Engineer: The target is a TetR/AcrR family transcriptional regulator from an unclassified Streptomyces.

Target sequence: MPTARESLLDAAHEAVSTRPWTGVRMVELAASAGVSRQTLYNEFGNKDGLGRALVHHRVEGFLRGAAAVAAQAVRGGADPPTGLAVAAGWMLRTIGGEPIVRCALTGCWTGRMPPAARGEPGTPQELADELLRRLVAALAADAARAELLHLACDAGLRLALSYVVVPVPGAEDEACTRIHDVTRALL

Starting nanobody, numbered sequentially: EVQLQASGGGLVQPGGSLRLSCAASGITDEILLMSWYRQAPGKQREVVATIFRNGKLSYQDSVEGRFTISRDMAKNTVYLQMNSLKPEDTAVYFCNAYTLGDDFSIYWGQGTQVTVSS

Predicted complex (target, then binder):
Amino acid sequence: MPTARESLLDAAHEAVSTRPWTGVRMVELAASAGVSRQTLYNEFGNKDGLGRALVHHRVEGFLRGAAAVAAQAVRGGADPPTGLAVAAGWMLRTIGGEPIVRCALTGCWTGRMPPAARGEPGTPQELADELLRRLVAALAADAARAELLHLACDAGLRLALSYVVVPVPGAEDEACTRIHDVTRALL
Amino acid sequence: EVQLQASGGGLVQPGGSLRLSCAASGITDEILLMSWYRQAPGKQREVVATIFRNGKLSYQDSVEGRFTISRDMAKNTVYLQMNSLKPEDTAVYFCNAYTLGDDFSIYWGQGTQVTVSS
């Protein structure tokens, strides 16, 4: 069973996928999530609090998800170029259902999404740096390998983010193959 | 129920050839890539060759020029043509499939033994 907090965040995410944040009402979210209004206010305080929690939740899930894919691949025996490539494919597939994460990574916040809090979720550069740190940690066997991988992963990540900004048909395949090739060439 | 079956292994002399196949069944999500791996006794599993959904190929340096990966898209089957085999290629060969639907998954199958010995 999902917690009340999880249910409310899921309902809020679904709501912003279909309508602007300004049109989302706390009473409707509570009803959607099957919880009382008091529970919603206890969890988040107000709509701004819910919005900030939602932004943090989606961004953190995206960062964790990308690193988890890379880690899963390498634990299975994949080399770092393959691990980074599949993580990029996952990111490009996942970003299509993550309008909040897209705003966070590009810095292009619209009135349709919850407002970014000061210092949360961070600037696009800070998020890219954090994602890079997590990807390198997932792919490297030790500190020496991490240093060698850092340049290659940075280049590969920046290429993946370019497909977020300028979408092309087949972006998942492009991300996988181009990032694999670039990463392999730099290592 | 997802199953991958690798076959085509055997005993061969140095310089010989083998063709492995790996049939995947039960996969409902799109396959992002398929790879061949090998594991020699006492060693860690290592990737040998990869074929991506868009047809791009990649090979481990030690097998490039000798091994060729290919696929049959209709059967979700991947092949590994191994030429100019060396004793160092002796290993159990495995295939896997990386899928991306709502979630990311990796499916592994049973391996097939390749032994290169005079």
């Amino acid at each position: 069973m999902p917690t009340a907090r999880e249910s409310l965040l899921d309902a809020a995410h679904e709501a912003v996928s279909t309508r602007p944040w300004t049109g989302v009402r706390m009473v409707e979210l509570a009803a959607s999530a099957g919880v009382s209004r008091q529970t919603l206010y206890n969890e988040f305080g107000n709509k701004d609090g819910l919005g900030r929690a939602l932004v943090h939740h989606r961004v953190e899930g995206f960062l964790r998800g990308a690193a988890a894919v890379a880690a899963q691949a390498v634990r299975g025996g994949a080399d770092p170029p393959t691990g980074l490539a599949v993580a990029a494919g996952w990111m490009l597939r996942t970003i299509g259902g993550e309008p909040i994460v897209r705003c966070a990574l590009t810095g292009c916040w619209t009135g349709r999404m919850p407002p970014a809090a000061r210092g949360e979720p961070g600037t696009p550069q800070e998020l890219a740096d954090e994602l890079l740190r997590r990807l390198v940690a997932a792919l490297a066997a030790d500190a020496a390998r991490a240093e060698l991988l850092h340049l290659a992963c940075d280049a590969g990540l920046r290429l993946a983010l370019s497909y977020v900004v300028v979408p092309v048909p087949g972006a998942e395949d492009e991300a996988c193959t181009r990032i694999h090739d670039v990463t392999r060439a730099l290592l | 129920e997802v199953q991958l079956q690798a076959s085509g292994g055997g005993l061969v002399q140095p310089g010989g050839s083998l063709r492995l196949s790996c049939a995947a069944s039960g996969i409902t999500d799109e396959i992002l890539l398929m790879s061949w791996y090998r594991q020699a006794p006492g060693k860690q599993r290592e990737v040998v060759a990869t074929i991506f959904r868009n047809g791009k190929l990649s090979y481990q340096d030690s097998v490039e020029g000798r091994f060729t990966i290919s696929r049959d898209m209709a059967k979700n089957t991947v092949y590994l043509q191994m030429n100019s085999l060396k004793p160092e290629d002796t290993a159990v060969y495995f295939c896997n499939a990386y899928t991306l639907g709502d979630d990311f998954s990796i499916y592994w199958g049973q391996g097939t033994q390749v032994t290169v010995s005079s």

Analyst: All structures and binding effects here come from computational prediction rather than laboratory measurement.

Engineer: Rate S58A, L100R and G101S in the binder: helps, hurts, or neutral? S58 hydrogen-bonds to the target's H180 and R184. In CDR3, L100 rests on W90 and R93, with a backbone hydrogen bond to R93, which G101 only grazes.

Analyst: Hurts predicted binding badly, leaving no reliable pose. Losing the serine hydroxyl or putting arginine beside the target's R93 could be responsible, but the edits can't be separated.

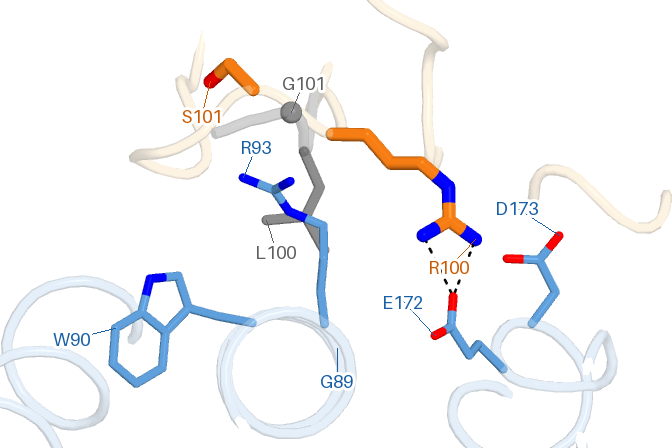
L100R and G101S near target W90 and R93, with old side chains in gray, new ones in orange and target residues in blue. These views use one predicted model apiece and draw its polar contacts as dashes; only those that persist from model to model count as bonds in the text.

Engineer: Assess whether R53M, S58A and Y98T damage binding. The binder's R53, in CDR2, forms salt bridges with the target's E172 and D173 but sits near the like-charged R93. S58 bonds to H180 and R184, and Y98 lies against A73 and V86.

Analyst: They do; predicted binding suffers, and the nanobody docks differently. M53 now meets R93, A58 meets G77, and T98 just brushes Q72. Giving up charge pairing, hydrogen bonds and a ring together probably undermines the original pose.

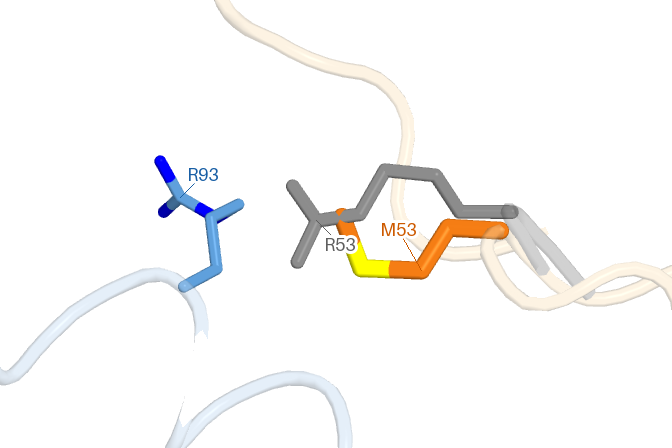
R53M near target R93, with the old binder laid onto the new pose.

Engineer: Is F52I with S58D and F104Y predicted to improve on the reference? Binder F52, in CDR2, lies on target C176, T177 and H180, near where S58 bonds. F104, in CDR3, covers V69, Q72 and V86.

Analyst: No, a large step backward, with no dependable pose predicted. A lost ring, a new charge and a hydroxyl near valines are all plausible costs.

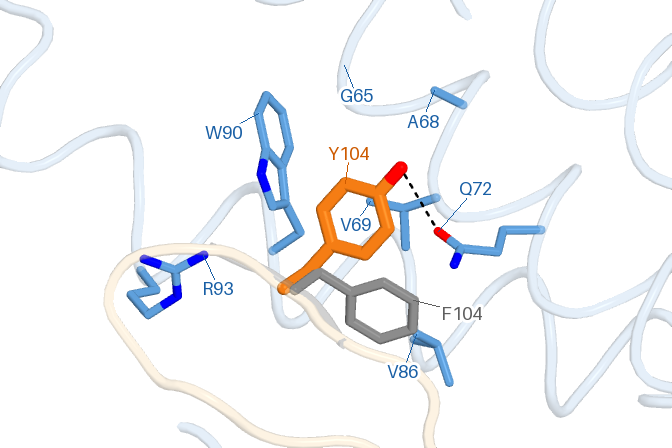
F104Y near target V69, Q72 and V86.

Engineer: F52W alone, changing the ring against target C176, T177 and H180: good idea or bad idea?

Analyst: Neither, really. Predicted binding holds steady. W52 keeps T177 and H180 and trades C176 for A85, while the binder's S58 loses its bond to R184. This patch seems to accept a larger aromatic without rewarding it.

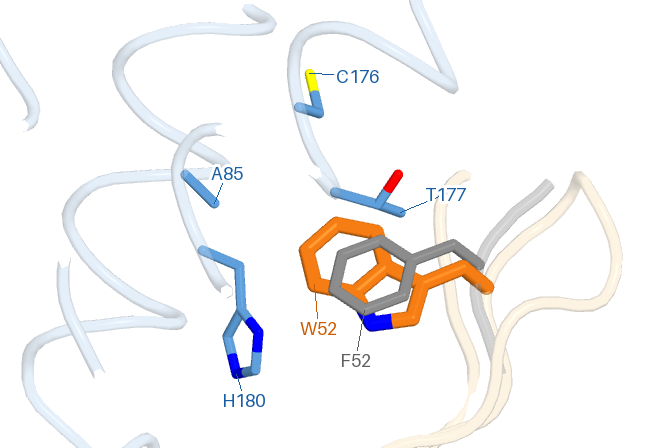
F52W near target A85, C176, T177 and H180.

Engineer: Rate L32S, L33E and L100V. Both CDR1 leucines touch the target's V86, L32 also reaches C176, and L100 sits on W90 and R93.

Analyst: They hurt severely in the prediction, and no convincing pose emerges. Polar groups facing V86 and a shorter side chain at W90 may weaken the hydrophobic contact, though no edit is isolated.

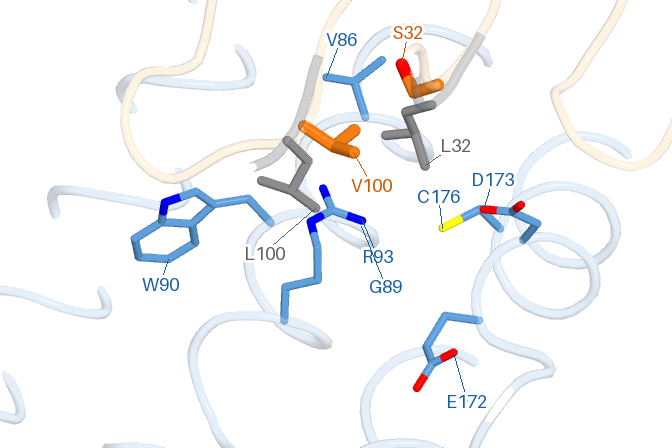
L100V and L32S near target V86, W90, R93 and C176.

Engineer: Do Y59F, G101P and F104I damage binding? Binder Y59 bonds through its backbone to target R184, G101 skims R93, and F104 covers V69, Q72 and V86.

Analyst: They do; modelled binding falls. F59 keeps the backbone bond and P101 still skims R93, while I104 holds the valines but loses Q72. The smaller footprint could matter, as could proline stiffening CDR3.

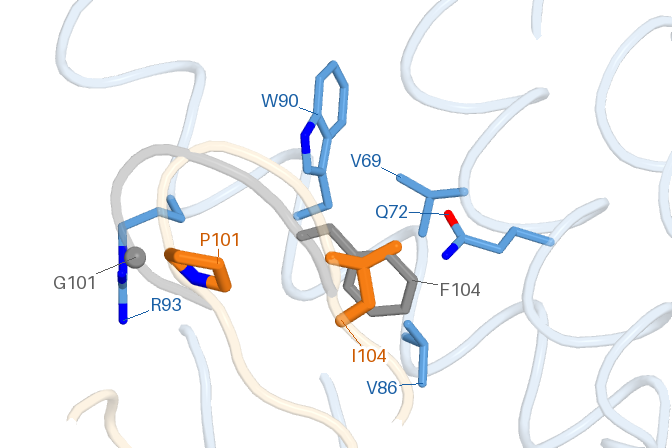
F104I and G101P near target V69, Q72, V86 and R93.

Engineer: Would L33F with L100I be an improvement? Those leucines contact the target's V86 and its W90 and R93, respectively.

Analyst: No, a major predicted setback, without a trustworthy pose. Both positions stay hydrophobic, so I suspect shape: a bulky ring at 33, or branching close to the backbone at 100.

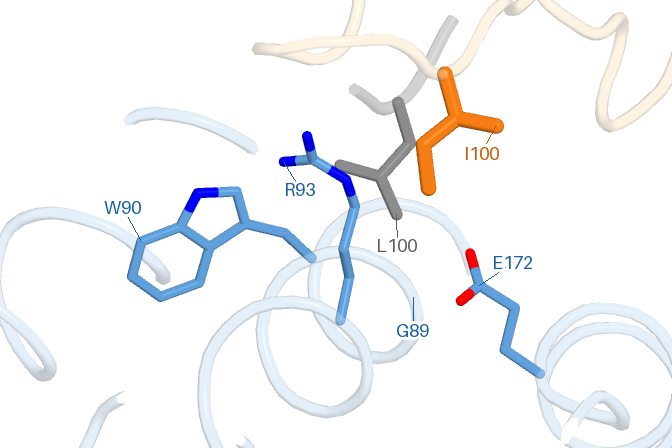
L100I near target G89, W90 and R93.

Engineer: What about E30S, K56H and D103E: good idea or bad? Binder E30 forms a salt bridge with target R93. K56, in CDR2, rests on T177 and pairs with D181, while D103 has no stable contact.

Analyst: Good idea; predicted affinity rises, and this variant becomes the reference. H56 lies against T177 and D181 and hydrogen-bonds to D181. S30 and E103 make no lasting contact. The target's R93 is no longer close to R53 and loses its bond to L100's backbone. Histidine's fit or the eased repulsion may help, but neither is tested alone.

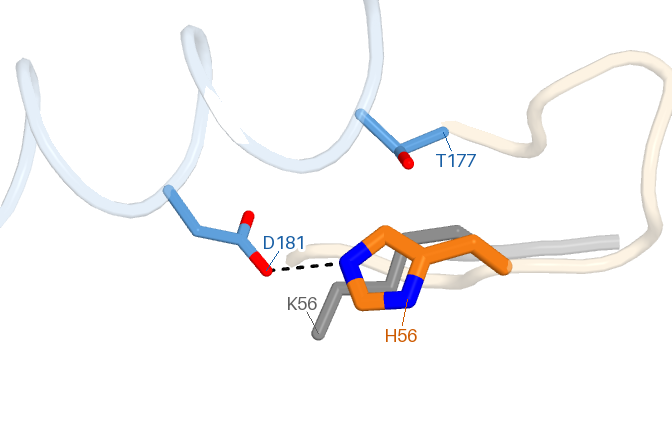
K56H near target T177 and D181.

Engineer: Rate F52L, replacing the ring on target C176, T177 and H180.

Analyst: Hurts greatly; the prediction no longer settles on a pose. Since tryptophan is tolerated and leucine isn't, this patch probably needs a broad aromatic face beyond mere hydrophobicity.

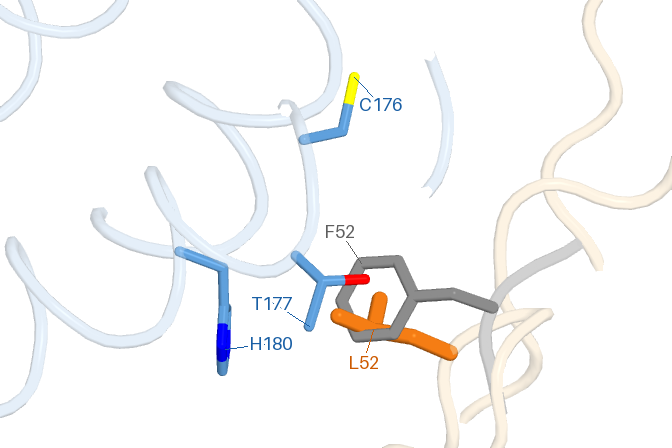
F52L near target C176, T177 and H180.

Engineer: Assess whether H56A and Y59A damage binding. H56 touches target T177 and bonds to D181, while Y59 now only brushes R184.

Analyst: They don't; predicted binding is stable, and the reference stays. A56 keeps T177, and A59's backbone bonds to R184. The binder's R45 gains a hydrogen bond to G76's backbone, and L100 regains its bond to R93. Both rings seem dispensable, though those gains could mask a cost.

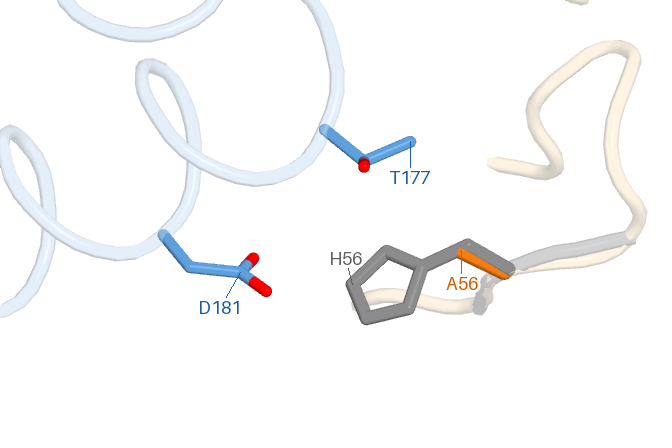
H56A near target T177 and D181.

Engineer: Is L33E alone an improvement? The leucine sits against target V86.

Analyst: No, a big step backward in the prediction, with no credible pose. A carboxylate next to valine would probably shed water without finding a partner. This edit could by itself account for the earlier loss with L32S and L100V.

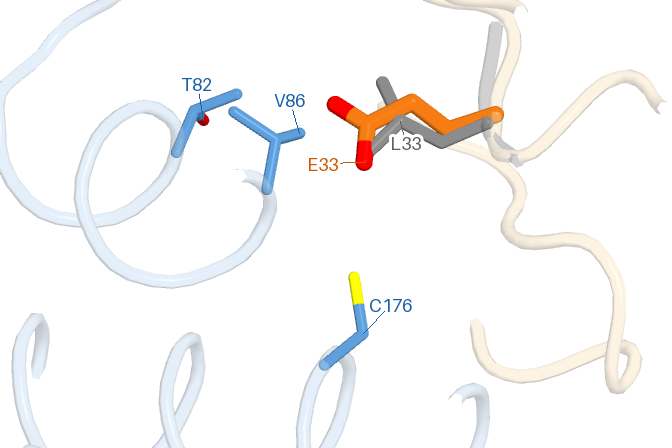
L33E near target T82, V86 and C176, with the variant laid onto the earlier design's pose.

Engineer: F52D, R53S and H56L, all in CDR2: good idea or bad? F52 covers target C176, T177 and H180, R53 pairs with E172 and D173, and H56 bonds to D181.

Analyst: Bad idea; computed binding drops sharply and the pose becomes uncertain. The loop loses its phenyl ring and positive charge while bringing an acid toward an acidic stretch of the target, any of which could contribute.

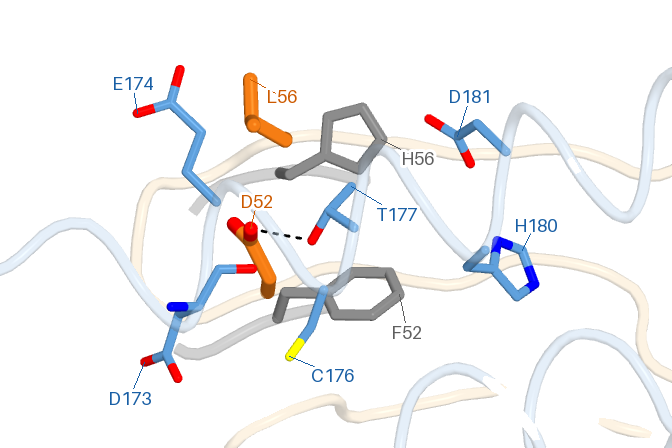
F52D and H56L near target C176, T177, H180 and D181.

Engineer: Rate L32Y. The leucine contacts target V86 and C176.

Analyst: Hurts predicted binding. Y32 keeps both, reaches G89 and E172, and hydrogen-bonds to E172's backbone. These extra contacts don't explain the loss; perhaps the ring fits awkwardly.

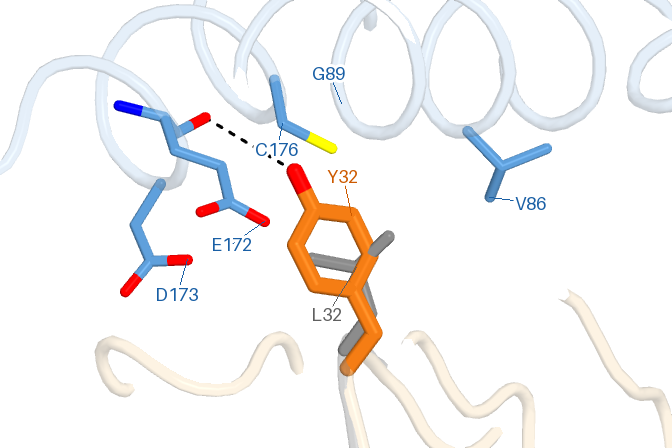
L32Y near target V86, G89, E172 and C176.

Engineer: Does F104N damage binding? The ring spans target V69, Q72 and V86.

Analyst: It does; expected binding suffers. N104 leaves that patch for W90, and the binder's G101 loses a backbone bond to R93 present in the reference. A small polar amide is probably poor cover for valines.

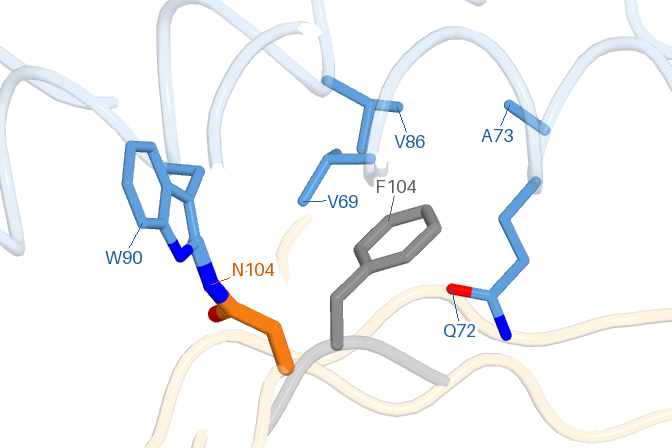
F104N near target V69, Q72, V86 and W90.

Engineer: Does R53I improve on the reference? The arginine lies against target D173 and forms salt bridges with it and E172.

Analyst: No, it is predicted to be far worse. I53 still touches D173, but the salt bridges go, as do the binder's L32 contact with C176 and G101 bond to R93. Charge pairing seems important here, consistent with the methionine and serine variants.

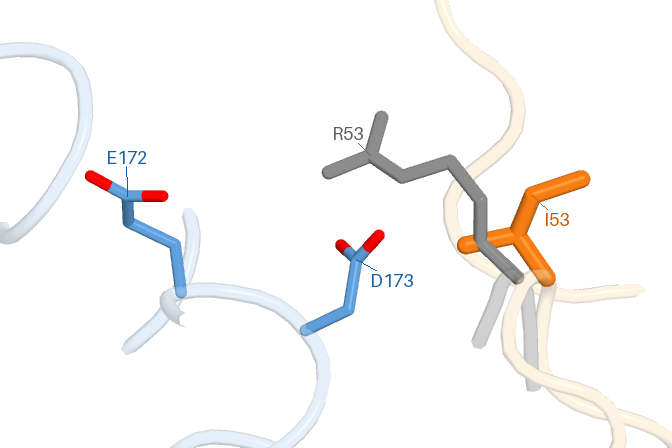
R53I near target E172 and D173.

Engineer: T99D, at a CDR3 position with no stable target contact: good idea or bad?

Analyst: Good idea; modelled affinity rises, making this the reference. D99 has no stable contact either. In the binder's framework, R45 bonds to the backbone of target G76, while V47 makes a backbone-to-backbone bond with G77 and touches A78. L32 loses V86, and G101 loses its bond to R93. The effect looks indirect, perhaps a change in CDR3 that seats the framework better.

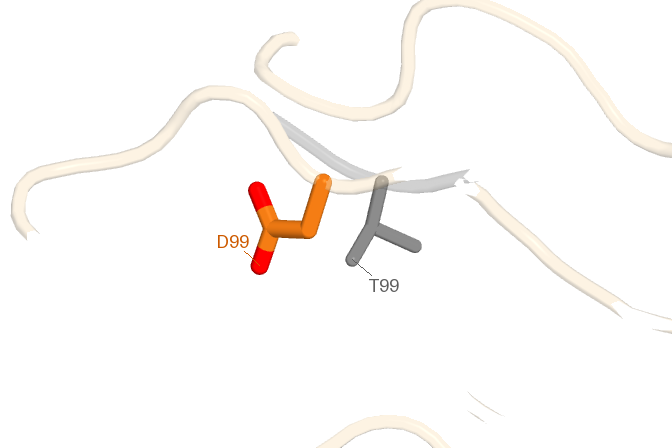
T99D, with no target residue close enough to be drawn.

Engineer: Rate L33A with S105K. L33 now only grazes target V86, and S105, in CDR3, has no lasting contact.

Analyst: They help predicted binding, and both are kept. Neither new residue steadily touches the target. The binder's L32 returns to V86, while R53 loses its salt bridge with E172 and L100 no longer rests against R93. Alanine may give L32 room without introducing glutamate's charge, but the lysine could contribute too.

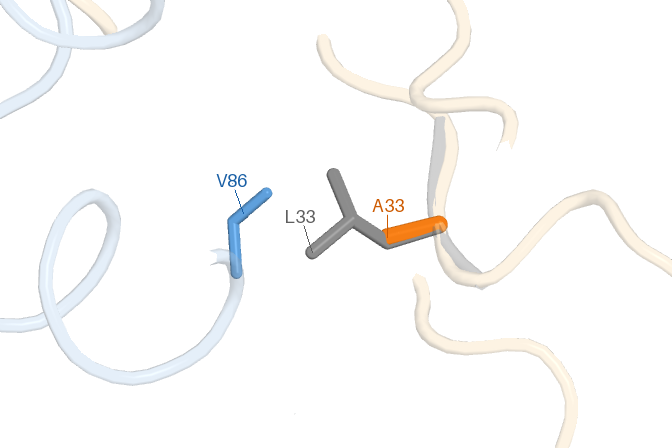
L33A near target V86.

Engineer: Which design is best overall?

Analyst: That last variant, carrying E30S, L33A, K56H, T99D, D103E and S105K. It is predicted to bind far better than the start, with a confidently modelled interface.

Final sequence: EVQLQASGGGLVQPGGSLRLSCAASGITDSILAMSWYRQAPGKQREVVATIFRNGHLSYQDSVEGRFTISRDMAKNTVYLQMNSLKPEDTAVYFCNAYDLGDEFKIYWGQGTQVTVSS

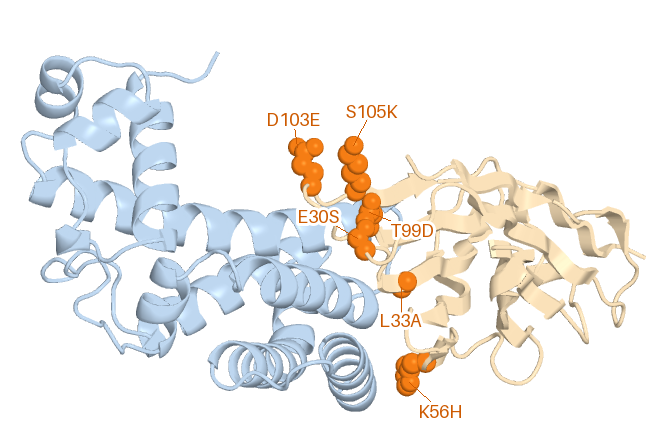
The whole final complex, with the target in pale blue, the binder in pale orange and side chains that differ from the start as orange spheres.

Engineer: What does this target want from a binder?

Analyst: The predictions favor an aromatic at binder position 52 against target A85, T177 and H180, arginine at 53 paired with D173, phenylalanine at 104 over V69, Q72 and V86, and leucine at 32 against V86 and C176. Y98 on A73 and V86, L100 on W90 and S58 bonding to H180 also look worth keeping, though they are only edited in combination.

In the best model, the binder's Y37, R45, V47 and W108 hold the target's loop from G76 to D79, while D61 and E64 pair with R184. Positions 56 and 59 appear tolerant. Away from direct contact, aspartate is favored at 99, and alanine at 33 together with lysine at 105.

The predictions argue against glutamate at 33, tyrosine at 32, a nonaromatic residue at 52, an uncharged one at 53 and a small polar one at 104.